# Designing an antibody Fv against a bacterial DUF1801 protein

The target is a bacterial DUF1801 domain-containing protein.

Target sequence: MDAFMMGLTEKEEAIISRLANSALDLSRDIREDVKWNALCYFKGDCAFVGIMPYKKYISVIFDRGVELDDTDNVLEGKGHTMRHIKIRCLEDLKEKNIGSYIAQSYELKEID

Starting Fv, with heavy chain (HC) and light chain (LC) each numbered sequentially: VH: QVQLVESGGGVVQPGGSLRLSCAASGFYFEDYAMHWVRQVPGKGLEWVAIIRTNENKKYYADSVQGRFTISRDNSKKTLFLRMNSLRAEDTAVYYCAKDHSYFNALKYWGQGTLVTVSS VL: DIQMTQSPSTLSASVGDRVTITCRASQGISSYLAWYQQKPGKAPKLLIYKASYLQSGVPSRFSGSGSGTEFTLTITSLQPEDFATYYCQQDYSGYTFGQGTKVEIK

Every structure and outcome here reflects how a prediction model sees the interface, and none is a laboratory measurement.

## CDR-L2, CDR-H1 and CDR-H2

What does LC K50F do to the starting design, our first reference? In CDR-L2, the lysine forms a salt bridge with target D33, on a strand. The variant comes out behind in the prediction. The model cannot place it reliably, so new contacts are unknown, but an uncharged ring cannot keep the salt bridge, which may matter in this setting.

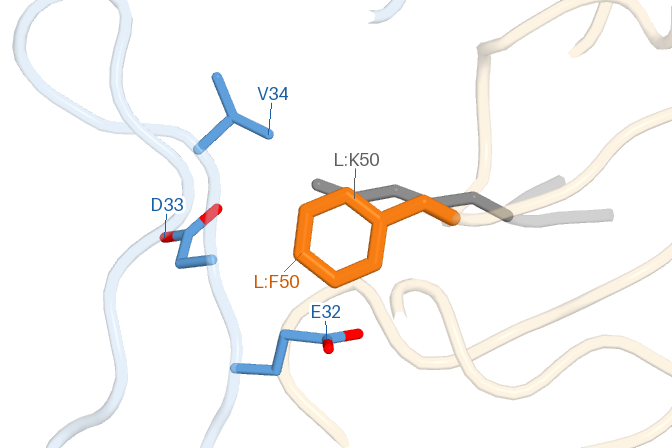
LC K50F beside target E32, D33 and V34, with the old side chain gray, the new one orange and target residues blue, as in all close-ups. Only one of the repeated predictions is pictured each time, with dashes for its possible hydrogen bonds; the discussion ignores those that don't recur across predictions.

How does a larger ring fare in CDR-H1, with HC Y32W? The tyrosine rests against target S17, on a helix. Computed binding goes down, and the variant's position is uncertain. Tryptophan may be too bulky to lie against the helix in the same way.

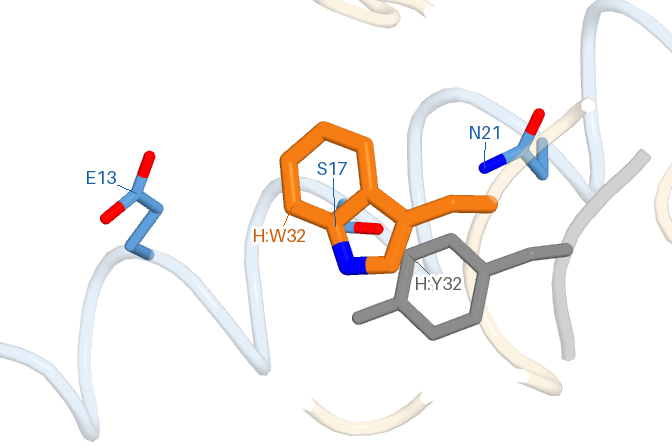
HC Y32W near target E13, S17 and N21.

What happens when HC K57G removes a side chain from CDR-H2? The lysine only grazes target D25 and L26. The mutation is expected to hurt, and no dependable binding mode emerges. Such faint contacts explain little, though glycine could loosen the loop, and a positive charge near target D25 is lost.

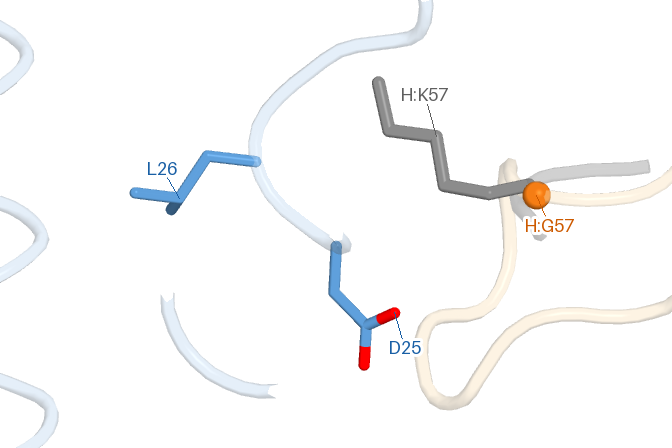
HC K57G near target D25 and L26.

What about HC Y28S, which shrinks a CDR-H1 tyrosine that has no consistent contact with the target? The variant underperforms in silico and cannot be placed with confidence. The contacts offer no explanation.

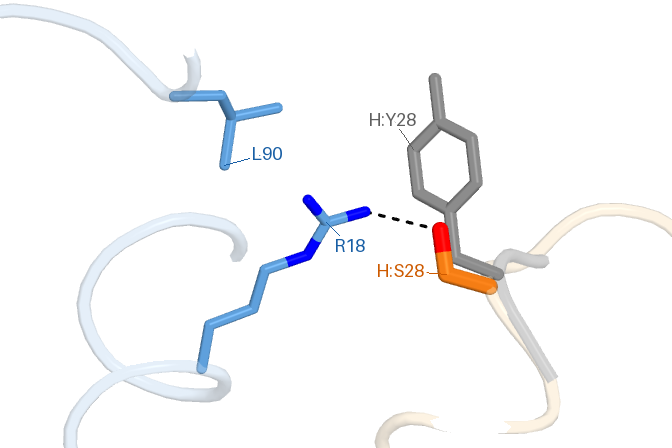
HC Y28S with target R18 and L90.

How does HC R52I, a hydrophobic substitution in CDR-H2, compare? The arginine hydrogen-bonds to target N21, lies against L24 and D25, and forms a salt bridge with D25. The variant comes out far behind in the prediction, without a trustworthy pose. Isoleucine is shorter and offers neither the charge nor the hydrogen-bond donors, so it probably removes an anchor on the helix.

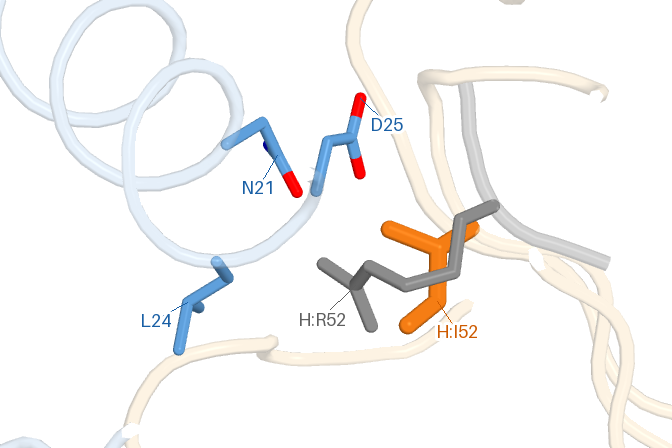
HC R52I, overlaid on the reference's pose, with target N21, L24 and D25.

What follows from deleting a hydroxyl with HC Y59F? This CDR-H2 tyrosine leans on R28 in a target loop. The mutation is computed to be unfavorable, and the arrangement of the complex becomes unclear. The ring is retained, so the known contact does not account for this; the hydroxyl may suit these polar surroundings.

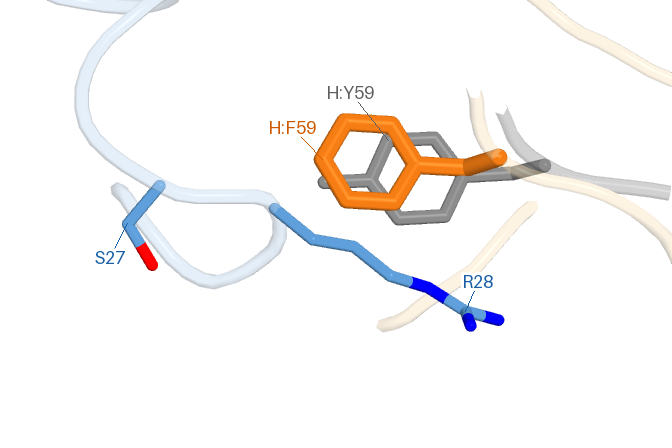
HC Y59F beside target S27 and R28.

What does HC T53E bring to CDR-H2? The threonine touches target N21 and hydrogen-bonds to D25. Computed binding goes down, with no reliable placement. A likely cause is that glutamate puts a longer, negatively charged side chain next to the negative target D25.

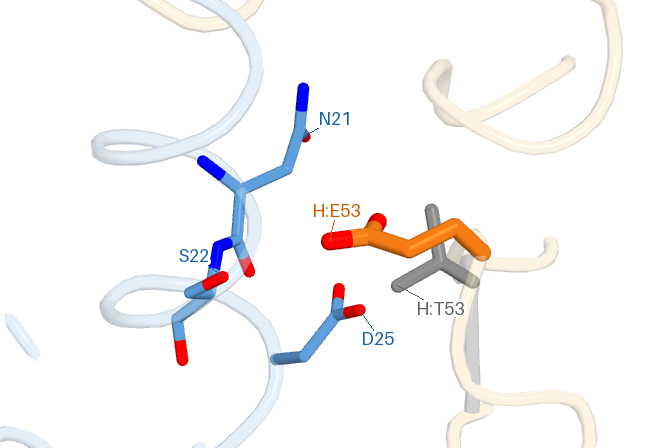
HC T53E, overlaid on the reference's pose, with target N21, S22 and D25.

## CDR-L1 and its neighboring loops

How does LC Y32F fare in CDR-L1? The tyrosine lies against target E32 and hydrogen-bonds to its backbone. The variant underperforms in silico, and its pose is unresolved. Phenylalanine keeps the bulk while losing the polar group, plausibly a poor match for this charged stretch of strand.

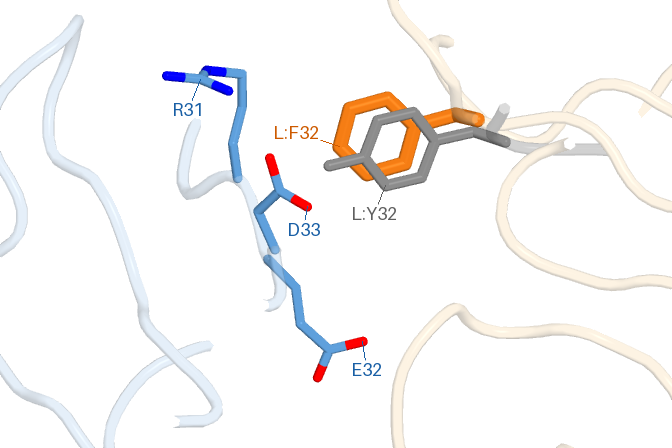
LC Y32F beside target R31, E32 and D33.

What if a hydroxyl is added in CDR-H3, through HC F103Y? In the current reference, still the starting design, the phenylalanine makes no lasting target contact. The mutation is expected to hurt, and the model settles on no clear complex. Contacts give no reason, although the hydroxyl might be awkward to accommodate near hydrophobic target residues.

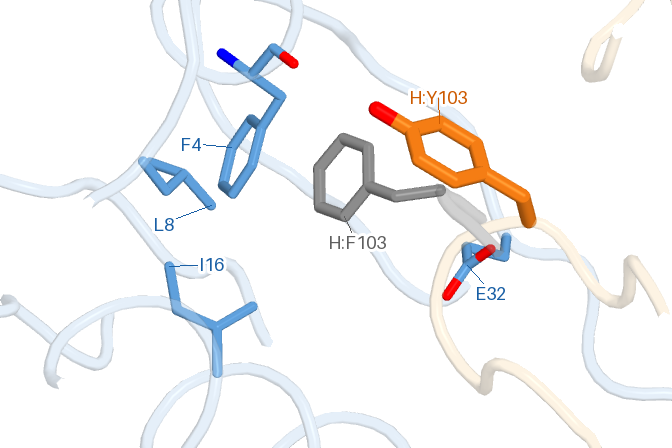
HC F103Y, overlaid on the reference's pose, with target F4, L8, I16 and E32.

What about LC Y32N, which puts a small amide in place of the tyrosine that contacts target E32 and bonds to its backbone? This variant comes out ahead in the prediction and becomes the reference. The asparagine only brushes target E32, and LC Y92 loses its backbone hydrogen bond to target R31. However, HC S101 gains a hydrogen bond to target N21, and HC Y102 gains contact with target E13. A smaller residue that remains polar may let CDR-H3 settle against the helix, so the benefit seems to arise away from the mutation.

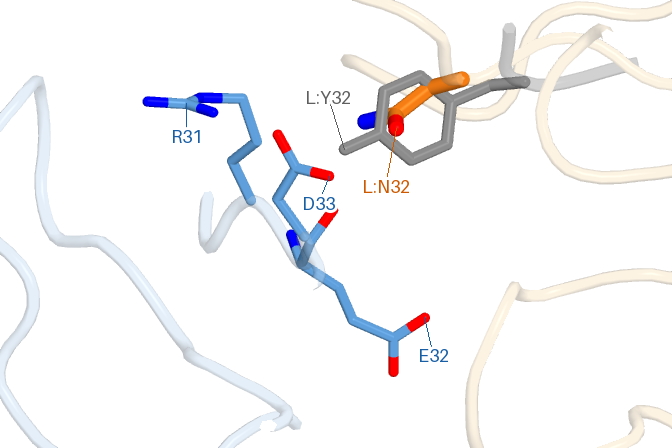
LC Y32N beside target R31, E32 and D33.

How does LC K50F behave with LC Y32N in place? The lysine now makes only glancing contact with target E32 and D33. Computed binding goes up, and the reference becomes LC Y32N+K50F. The new ring lies against target D33 and V34, while HC F103 gains contact with target L39. With the salt bridge already gone, the ring probably adds packing at little cost, which would explain why the same mutation has opposite outcomes in the two backgrounds.

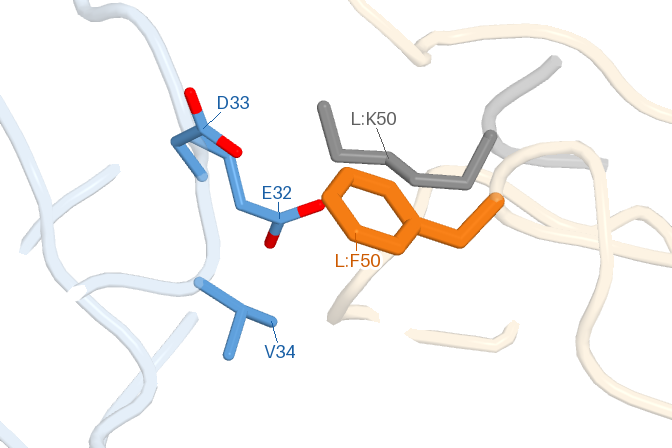
LC K50F beside target E32, D33 and V34.

## CDR-H3 and CDR-H2

What happens when HC F103I swaps a ring for a branched chain? In this reference, the phenylalanine nestles against target F4, V34 and L39 and makes a backbone hydrogen bond with E32. The variant underperforms by a wide margin in silico and has no credible pose. Hydrophobicity alone seems insufficient, perhaps because isoleucine lacks the reach and flat face to span this patch.

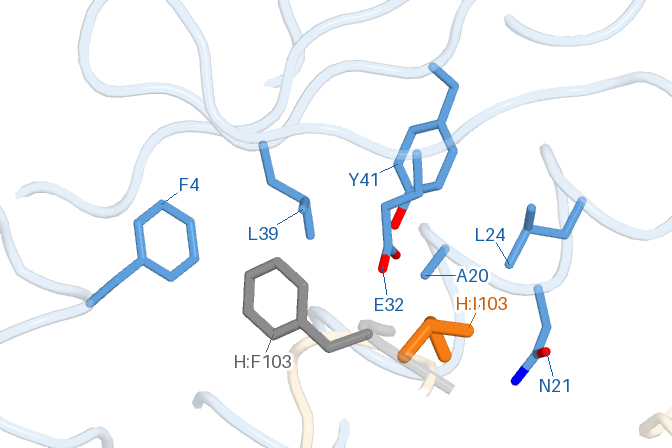
HC F103I with target F4, A20, N21, L24, E32, L39 and Y41.

What does the extra methyl of HC S101T do? This CDR-H3 serine touches target S17 and hydrogen-bonds to N21. The mutation is computed to be unfavorable. Threonine contacts target S17 and A20 but lacks the bond to N21, and HC Y102 loses touch with target S17. The methyl may crowd the helix and turn the hydroxyl away from its partner.

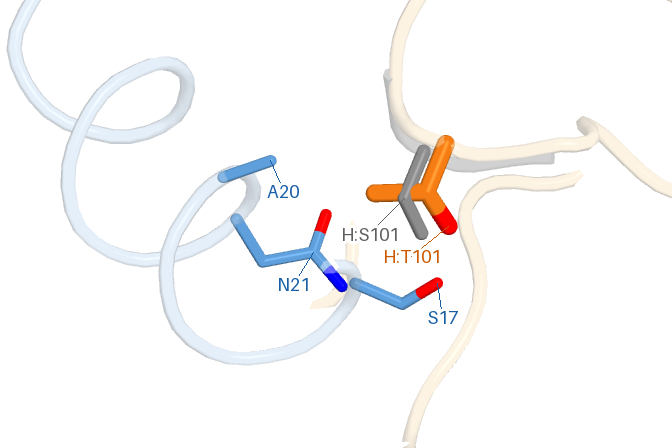
HC S101T beside target S17, A20 and N21.

How does HC F103R compare, placing a positive charge where the ring meets target F4, V34 and L39 and the backbone bonds to E32? Computed binding goes down sharply. Arginine merely skims target E32. HC S101 also loses its bond to target N21, HC Y102 its contact with target S17, and LC Y53 its contact with target F4. A charged group probably suits the hydrophobic patch poorly, and neighboring contacts appear to depend on the ring being seated.

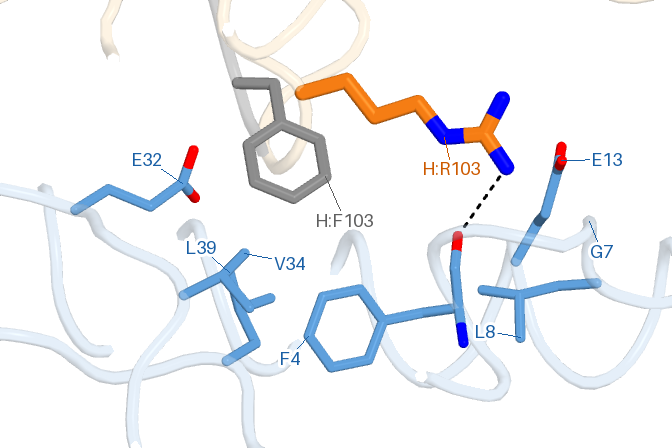
HC F103R with target F4, G7, L8, E13, E32, V34 and L39.

What follows when HC Y102S shortens the adjacent residue? The tyrosine lies among target L8, E13, I16, S17 and L39. The variant comes out behind in the prediction. Serine has only faint contact with target I16, A20, E32, L39 and Y41. It keeps a hydroxyl but is presumably too small to cover the surface that the ring does.

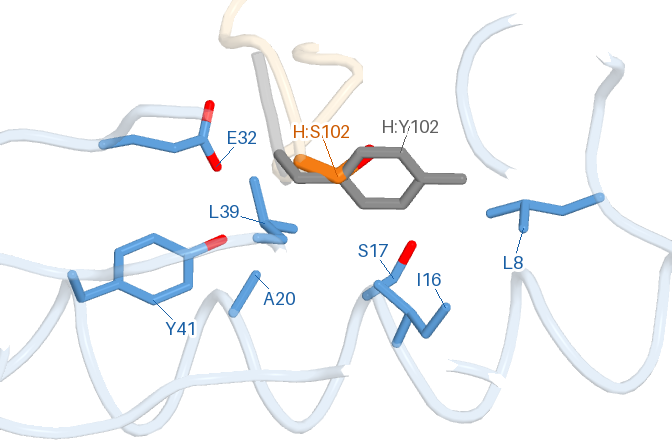
HC Y102S with target L8, I16, S17, A20, E32, L39 and Y41.

What about HC T53V in CDR-H2, which keeps the shape of the threonine that touches target N21 and hydrogen-bonds to D25, but replaces its hydroxyl with a methyl? The variant outperforms the reference in silico and takes its place. Valine stays against target N21 without the bond to D25, and HC H100 loses a hydrogen bond to target E13. These contacts do not explain the gain. Together with the glutamate result, it suggests that a compact, uncharged side chain matters more here than the hydrogen bond.

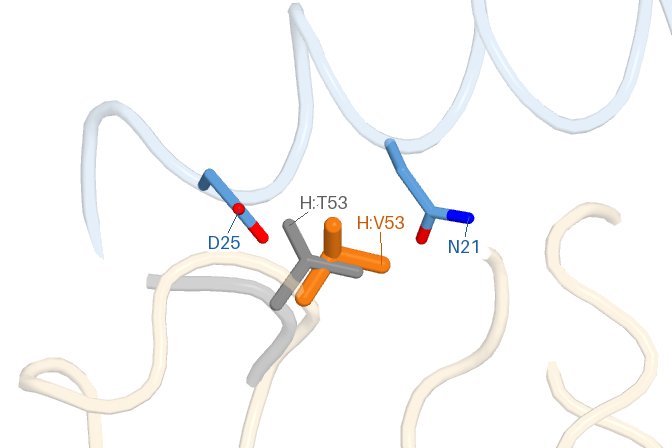
HC T53V beside target N21 and D25.

How does HC F103I fare now that HC T53V is present? The phenylalanine still contacts target F4, V34 and L39, with its backbone bond to E32. The mutation is computed to be strongly unfavorable. Isoleucine rests only against target E32, while HC S101 loses its bond to target N21 and HC Y102 its contact with target S17. The losses resemble those with arginine, suggesting that the phenylalanine ring helps position the whole loop.

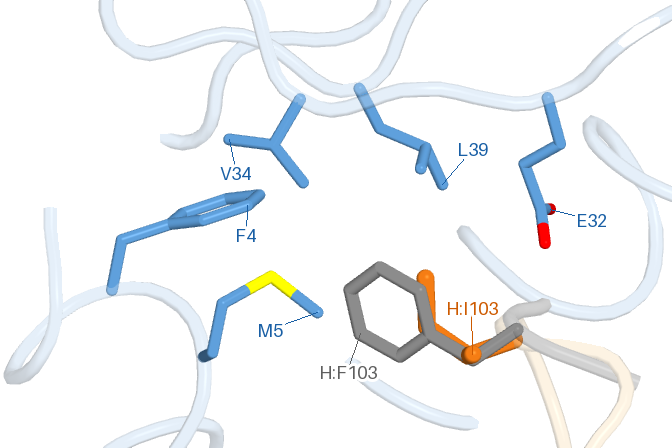
HC F103I with target F4, M5, E32, V34 and L39.

## The interface as a whole

The best design carries HC T53V and LC Y32N+K50F. It comes out far ahead of the start in the prediction, though its interface is modelled with only moderate confidence.

Final Fv: VH: QVQLVESGGGVVQPGGSLRLSCAASGFYFEDYAMHWVRQVPGKGLEWVAIIRVNENKKYYADSVQGRFTISRDNSKKTLFLRMNSLRAEDTAVYYCAKDHSYFNALKYWGQGTLVTVSS VL: DIQMTQSPSTLSASVGDRVTITCRASQGISSNLAWYQQKPGKAPKLLIYFASYLQSGVPSRFSGSGSGTEFTLTITSLQPEDFATYYCQQDYSGYTFGQGTKVEIK

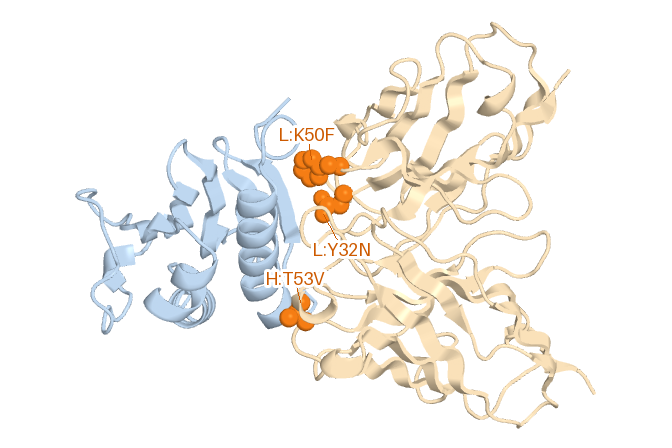
The final complex, with the target pale blue, the binder pale orange and side chains that differ from the start as orange spheres.

On the target's hydrophobic surface, the predictions favor aromatic residues in CDR-H3: HC F103 against target F4, V34 and L39, and HC Y102 against target L8, I16, S17 and L39. Isoleucine or arginine at HC 103 is expected to hurt badly, and serine at HC 102 also falls behind.

Along the helix, they favor well-fitted polar partners. HC R52 bonds to target N21 and pairs with D25, and the small HC S101 also bonds to target N21. HC D31, never varied, pairs with target R18. HC 53 does best with compact, neutral valine. HC Y32 on target S17 and HC Y59 on target R28, in a nearby loop, are best left as tyrosines.

At the strand, they favor the small, polar LC N32, which in the final model hydrogen-bonds to the backbone of target E32. LC F50 adds a ring against target D33 and V34, but is computed to help only once LC Y32N is present.

The predictions argue against a negative charge next to target D25, a hydrophobic replacement for HC R52, added bulk at HC 32 or HC 101, phenylalanine at LC 32, and stripping side chains such as HC Y28 or HC K57 simply because they make little contact.